# Mutating a nanobody against a DUF2283 protein

The target is a bacterial DUF2283 domain-containing protein.

Target sequence: MKIIYYSEDDIIYIDLQDKPSMESEEVSPGIVIDFDENGVPVGIEISNASQKVRFKDLEIINLPISDFIFKKAA

Starting nanobody, numbered sequentially along its chain: QVQLVESGGGLVRPGGSLRLSCAASGSTSSIFRMGWYRQAPGKQRELVARISDGGAAKYADSVKGRFTISRDNAKNAVYLQMNSLKPEDTAVYYCNALTTGDDPGSYWGQGTQVTVSS

Predicted complex (target, then binder):
Amino acid sequence: MKIIYYSEDDIIYIDLQDKPSMESEEVSPGIVIDFDENGVPVGIEISNASQKVRFKDLEIINLPISDFIFKKAA
Amino acid sequence: QVQLVESGGGLVRPGGSLRLSCAASGSTSSIFRMGWYRQAPGKQRELVARISDGGAAKYADSVKGRFTISRDNAKNAVYLQMNSLKPEDTAVYYCNALTTGDDPGSYWGQGTQVTVSS
Repeated sequence: MKIIYYSEDDIIYIDLQDKPSMESEEVSPGIVIDFDENGVPVGIEISNASQKVRFKDLEIINLPISDFIFKKAA
Repeated sequence: QVQLVESGGGLVRPGGSLRLSCAASGSTSSIFRMGWYRQAPGKQRELVARISDGGAAKYADSVKGRFTISRDNAKNAVYLQMNSLKPEDTAVYYCNALTTGDDPGSYWGQGTQVTVSS
């Protein structure tokens, strides 16, 4: 799972499946879910993200991940 | 790694119509969003319309009902049909594309001028 911030656009994208998006749906203002051909969610877009999300910190609780990679944009 | 070329701008009278086009080239398979922003002199760039891979469109309140965004995934192109144009729509219009993958990015065209004047 990748969490990407596009700072010029103020968009968070959460890449859930590393798969092509075949369909999309805006489920509420500024929140879009991408789906594959089987209706499985593959990504989440949050526009105007700084108005919806606090960027102070990120807490990950009980997520069963084996690795954590933090990449900072240049 | 993505190049965007806008076209279709020009001078039009109030109430008129224009259709903007944007073609993407380069590493286009990683594009998952395309859209249009505009910037008038002395103002900040603002979202006009954006469309997802599957066709979910978002519009600024100021253009709802007048502008329509569409996308041709086979051509990697996005279009903005602008109807009922007003002097307040005068701006440089920029195409934008967002990419995912190993090196995600935001890409912009050089812009096309739209002028709505008598």

Every structure and binding effect described here is computed rather than measured.

## The CDR loops and the target's strands

If we introduce F32Y/R50A in round 1, predicted binding holds steady, and the starting design remains the current lead. In CDR2, Ala50 gives up the salt bridge from Arg50 to target Glu45. In CDR1, Tyr32 still packs against target Tyr6 and Tyr13, and its added hydroxyl allows a hydrogen bond to Glu45. One change may be offsetting the other.

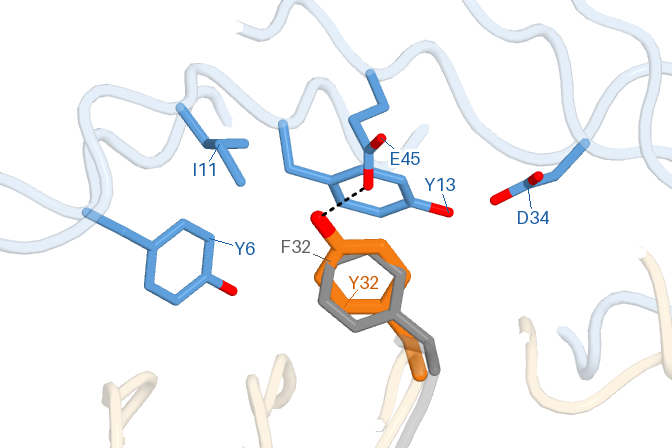
F32Y near target Tyr6, Tyr13 and Glu45, with the old side chain gray, the new one orange and target residues blue. Only one of the repeated predictions is pictured each time, with dashes for its possible hydrogen bonds; the discussion ignores those that don't recur across predictions.

In round 2, A57T/T100N improves modelled engagement and becomes the current lead. CDR2 position 57 has no stable contact before or after. In CDR3, Thr100 rested on target Tyr13, whereas the more polar Asn100 only grazes Ile4, Tyr6 and Asp15. Meanwhile CDR2 trades contacts with target Ser24 for Pro20, Ser21 and Met22, and binder Asp102 loses its salt bridge to target Lys2. The CDR2 rearrangement may help, but neither mutation can be credited alone.

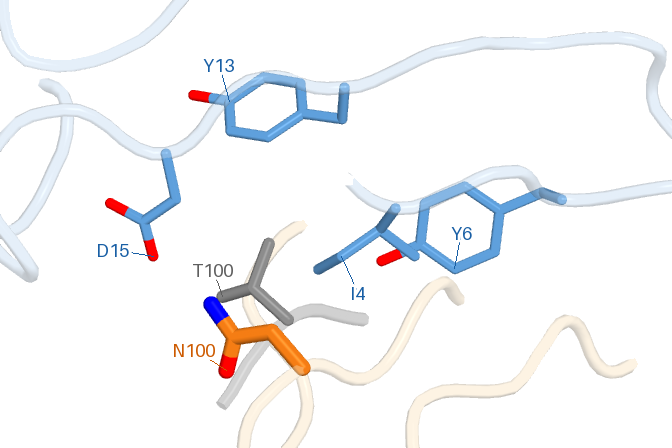
T100N with target Ile4, Tyr6, Tyr13 and Asp15.

Round 3's variant, D102A/G105R in CDR3, has about the same predicted affinity as the current lead and is set aside. Position 102 hydrogen-bonds to target Lys71 through its backbone, which alanine does just as well. Arg105, like the glycine before it, only brushes target Tyr6.

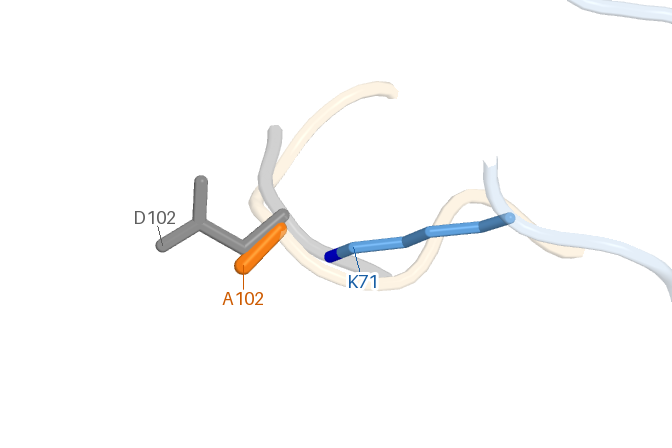
D102A with target Lys71.

If we introduce D53S/G105R in round 4, we again expect steady binding, and the lead stays. In CDR2, the smaller Ser53 retains little of the packing of Asp53 on target Pro20, and neighboring Gly54 loses its backbone bond to target Ser21. Arg105 remains peripheral. These contacts seem individually dispensable.

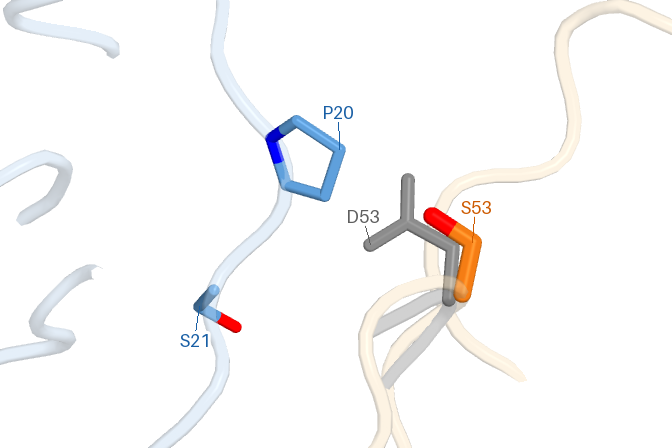
D53S with target Pro20 and Ser21.

## Around the target's Glu45 and Ser21

The effect of R33I in round 5 is reduced modelled engagement, so it is dropped. Arg33 in CDR1 formed a salt bridge with target Glu45, which the shorter, uncharged isoleucine hardly reaches. Binder Pro104 also comes off target Tyr6. On this lead, nothing appears to repay those losses.

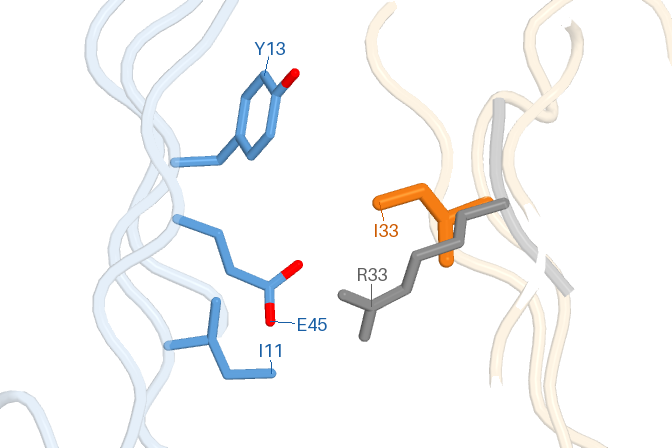
R33I with target Ile11, Tyr13 and Glu45.

In round 6, R50L/S106F brings a large loss of predicted affinity and is discarded. Hydrophobic side chains replace the salt bridge from Arg50 to target Glu45 and the hydrogen bond from CDR3's Ser106 to target Asp9. Leaving those acids unpartnered is plausibly costly, but no reliable binding pose emerges to show which mutation matters more.

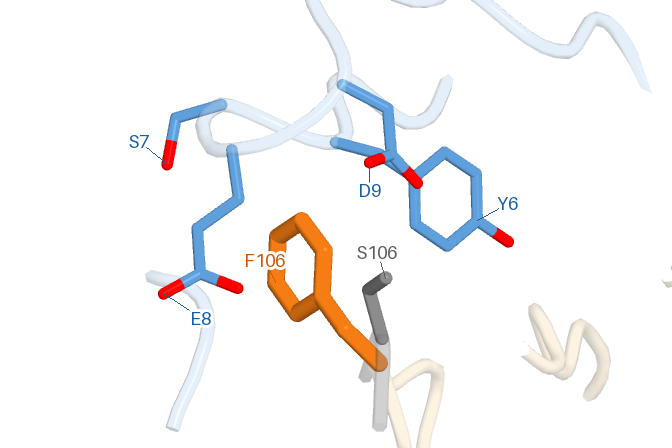
S106F with target Tyr6, Ser7, Glu8 and Asp9.

If we introduce S52A in round 7, predicted binding stays level, and the lead is unchanged. Without its hydroxyl, this CDR2 residue loses its hydrogen bond to the backbone of target Ser21. The backbone of binder Ala56 bonds to Ser21 instead, possibly compensating.

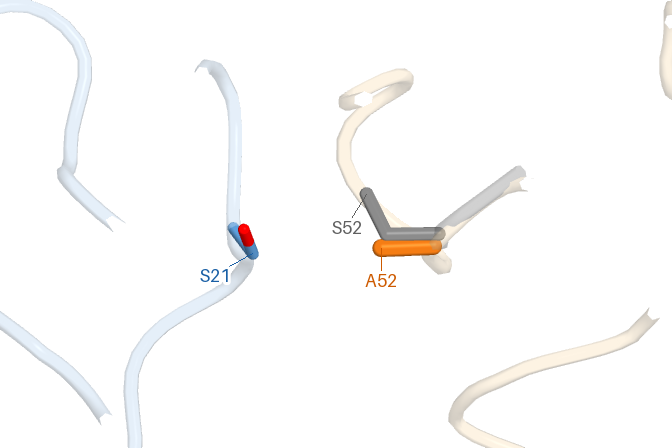
S52A with target Ser21.

Round 8's R33L/G101Y reduces modelled engagement and is dropped. Leu33 loses the salt bridge and only skims target Ile11 and Glu45. In CDR3, Tyr101 keeps the glycine's backbone bond to target Lys2 and adds packing on Asp18. However, the pose shifts, and CDR2 exchanges its hold on target Pro20 and Ser21 for bonds to Ser24 and Ser47. Either mutation could be responsible.

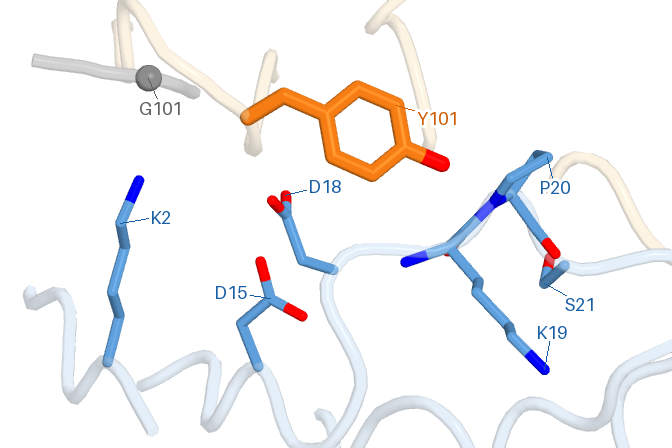
G101Y with target Lys2, Asp15 and Asp18 through Ser21.

In round 9, R50I lowers predicted affinity and is not kept. Ile50 finds no lasting contact to replace the salt bridge with target Glu45, and binder Ala56 leaves target Met22. This single mutation suggests that Arg50 matters to the current lead. Its removal was tolerated in round 1, but in a different background and with Tyr32 bonding to Glu45.

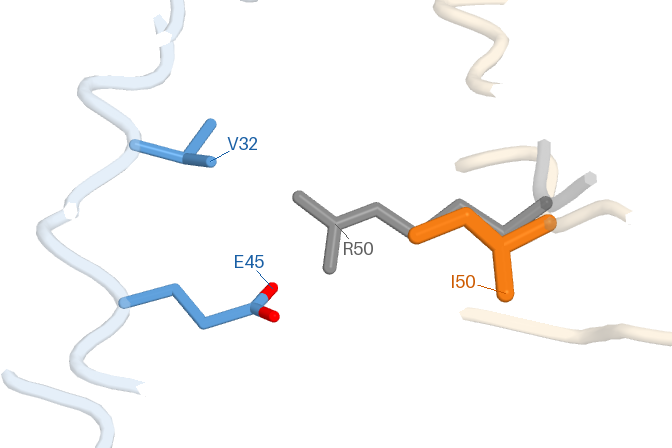
R50I with target Val32 and Glu45.

If we introduce R50P/G105D in round 10, we expect looser binding, so the lead stands. Pro50 likewise forfeits the salt bridge to target Glu45, and proline, lacking a backbone NH, generally suits strands poorly. Asp105 stays at the fringe of target Tyr6, while binder Asp53 leaves target Pro20. Position 50 is the likelier cause, though it is not isolated.

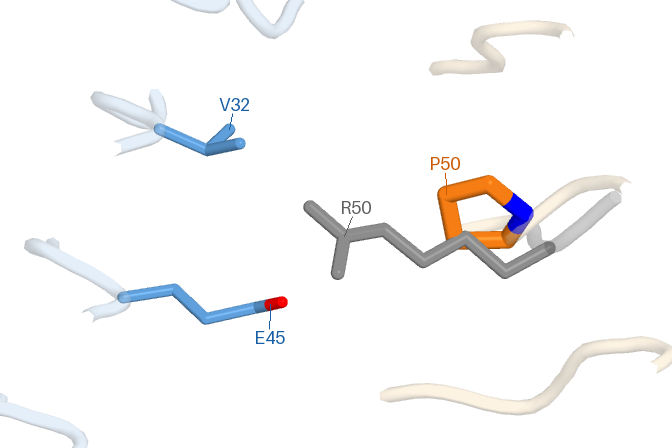
R50P with target Val32 and Glu45.

## The CDR2 turn and the length of CDR3

In round 11, G54Y/G101R reduces modelled engagement and is dropped. Tyr54 packs on target Ser21 and Met22 but loses the glycine's backbone bond to Ser21. Arg101 loses the backbone bond to target Lys2 and only grazes that region. Binder Ser52, Asp53 and Ala56 also lose contacts, suggesting that the added bulk unseats CDR2.

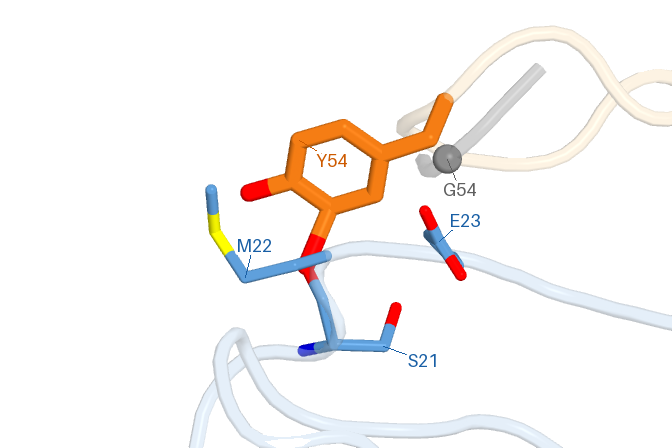
G54Y with target Ser21, Met22 and Glu23, the old binder laid onto the new pose.

Round 12's variant, S106D, loses predicted affinity and is set aside. Ser106 hydrogen-bonded to target Asp9. Asp106 makes more contact, packing on target Tyr6, Glu8 and Asp9 and bonding to the backbone of the acidic pair. It also brings its negative charge close to theirs, and repulsion probably outweighs the added contact.

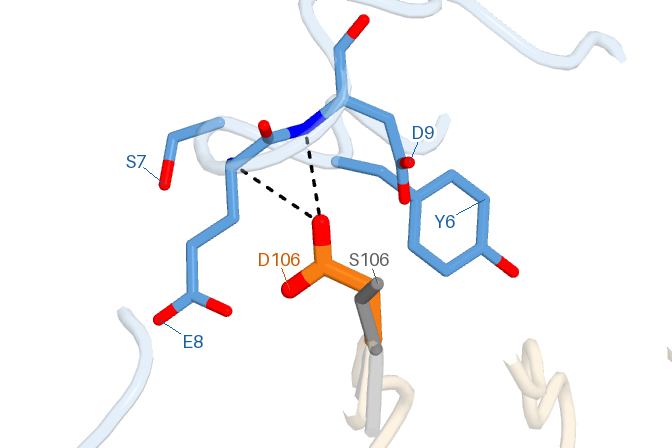
S106D with target Tyr6, Ser7, Glu8 and Asp9.

If we introduce G55S/P104S in round 13, predicted binding loosens, and the lead stays. CDR2 position 55 is marginal to the interface either way. In CDR3, Pro104 packed on target Ile4 and Tyr6, while Ser104 scarcely meets Ile4, and binder Gly101 loses its bond to target Lys2. Proline may supply both nonpolar surface and loop stiffness, though G55S could contribute too.

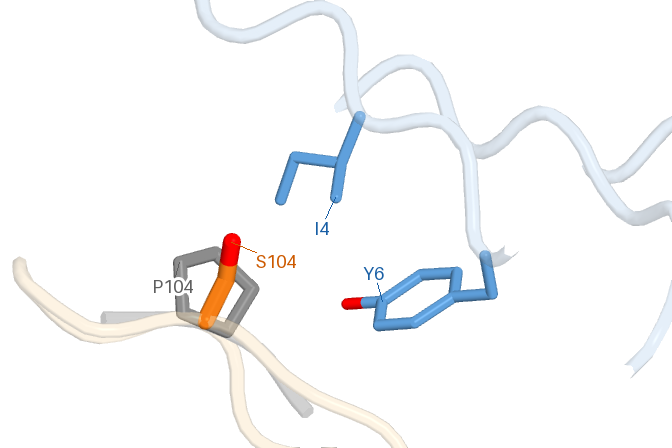
P104S with target Ile4 and Tyr6.

## From the target's Ser21 to its central strands

In round 14, A56Y/G101D gives modelled engagement comparable to the current lead and is not adopted. Ala56 lay against target Ser21, Met22 and Glu23, whereas the large Tyr56 packs on Ser24 and Val32. Asp101 preserves the backbone bond to target Lys2. CDR2 lets go of target Pro20 and Ser21, perhaps balanced by new links from binder Asp102 to Lys2 and framework Trp108 to Glu8.

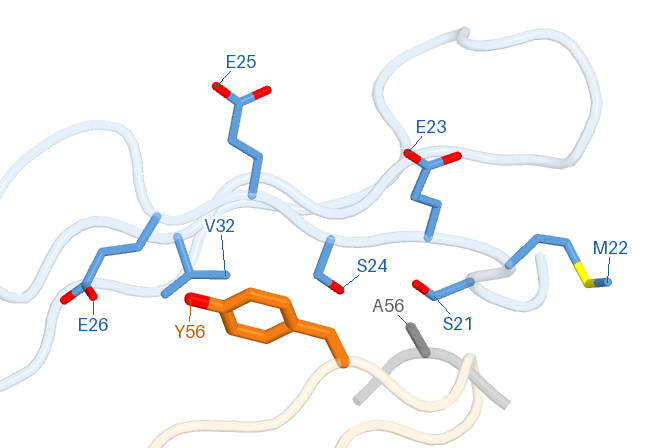
A56Y with target Ser21 through Glu26 and Val32.

Round 15's S52M/D53V lowers predicted affinity and is dropped. Met52 exchanges the serine's bond to target Ser21 for packing on Ser24, Val32 and Glu45. Val53 loses the packing on target Pro20, and binder Ala56 leaves Met22. Small replacements were tolerated at both positions, so hydrophobic bulk may be the trouble.

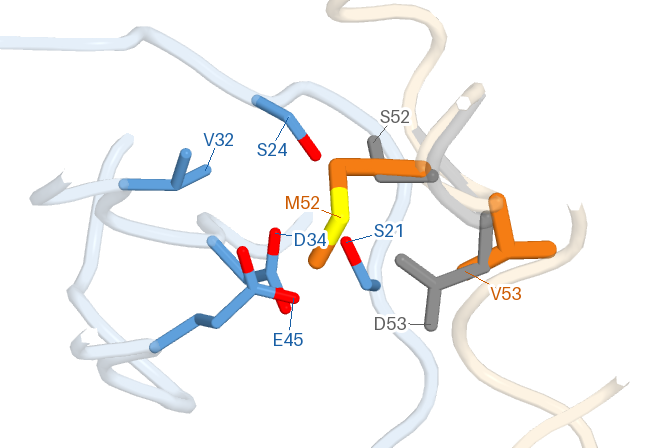
S52M/D53V with target Ser21, Ser24, Val32, Asp34 and Glu45, the old binder laid onto the new pose.

If we introduce A56G/K58I in round 16, we expect tighter binding, and this becomes the current lead. Gly56 replaces the alanine's packing with a backbone-to-backbone hydrogen bond to target Met22. Also in CDR2, Ile58 gives up the lysine's salt bridge to target Glu26 but packs across Ser24, Glu25, Glu26 and Val32. Binder Ser52 and Asp53 gain bonds to target Ser21. Glycine may let the loop settle closer while isoleucine covers the strand, but their shares cannot be separated.

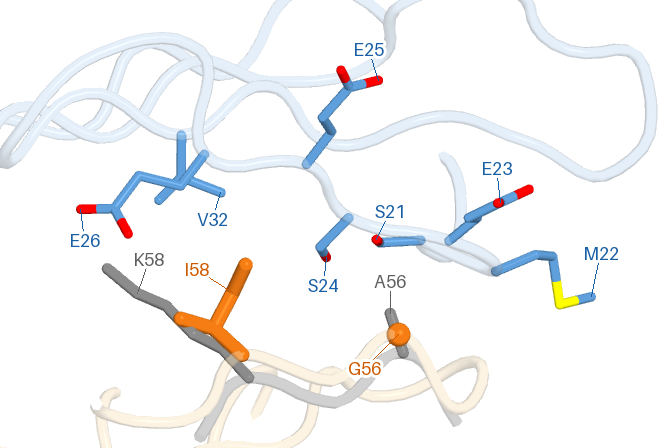
A56G/K58I with target Ser21 through Glu26 and Val32.

In round 17, G56I/L98G sharply reduces modelled engagement and is discarded. It puts a branched side chain where Gly56 met the backbone of target Met22, and removes the CDR3 leucine that packed on target Tyr6. No trustworthy pose results. The lost leucine is a reasonable suspect, and crowding at 56 is possible, although tyrosine was tolerated there on the previous lead.

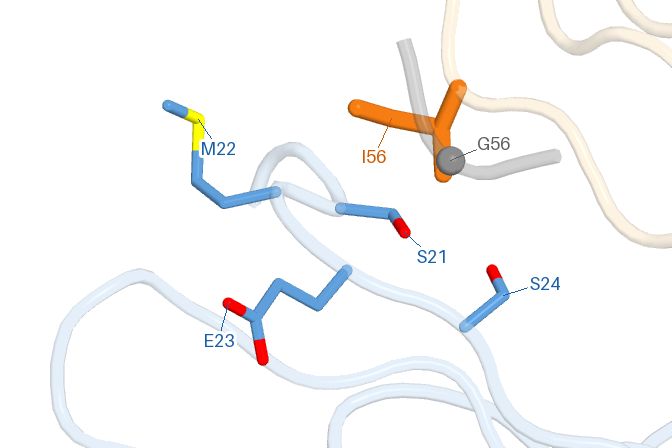
G56I with target Ser21, Met22, Glu23 and Ser24.

In round 18, R33I raises predicted affinity and becomes the current lead. Arg33 had salt bridges to target Asp34 and Glu45. Ile33 instead packs on the ring of target Tyr13, and binder Trp108 gains a hydrogen bond to target Asp9. The same mutation was unfavorable in round 5, where it gained no such packing. The intervening A56G/K58I may have positioned the nanobody to accommodate it, with Arg50 now pairing with both acids.

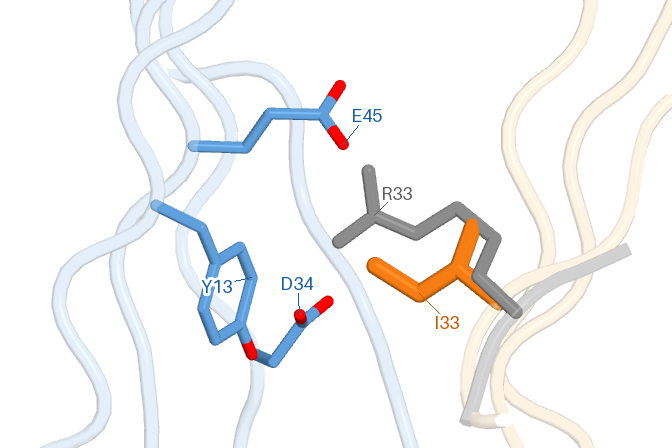
R33I with target Tyr13, Asp34 and Glu45.

## What the target wants from a binder

The best design overall carries R33I/A56G/T100N together with A57T/K58I. Its predicted binding is far better than that of the start, and its modelled interface is moderately confident.

Final sequence: QVQLVESGGGLVRPGGSLRLSCAASGSTSSIFIMGWYRQAPGKQRELVARISDGGGTIYADSVKGRFTISRDNAKNAVYLQMNSLKPEDTAVYYCNALTNGDDPGSYWGQGTQVTVSS

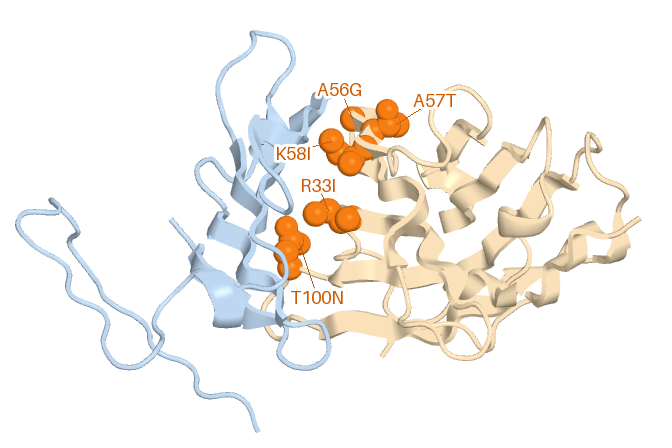
The final complex, target pale blue and binder pale orange, with side chains that differ from the start as orange spheres.

The predictions favor a positive partner for target Asp34 and Glu45, supplied by Arg50. They also favor nonpolar cover for the target's strands: Phe32 and Ile33 on Tyr13, Leu98 on Tyr6, Pro104 on Ile4, and Ile58 across Ser24 to Glu26 and Val32. Isoleucine at 33 pays off only once A56G/K58I is present.

Along target Pro20 to Met22, the predictions favor a compact CDR2, with small polar residues at 52 and 53 and glycines at 54 to 56 offering backbone hydrogen bonds. In CDR3, the backbones of Thr99 and Asn100 bond to target Tyr6 and Lys2, while neutral Ser106 and framework Trp108 donate hydrogen bonds to Asp9. Positions 102 and 105 appear fairly permissive.

The predictions argue against a negative charge at 106, beside target Glu8 and Asp9, and against removing Arg50 without another partner for Glu45. Evidence from paired mutations also discourages hydrophobic bulk at 52 to 54 and shrinking Leu98 or Pro104.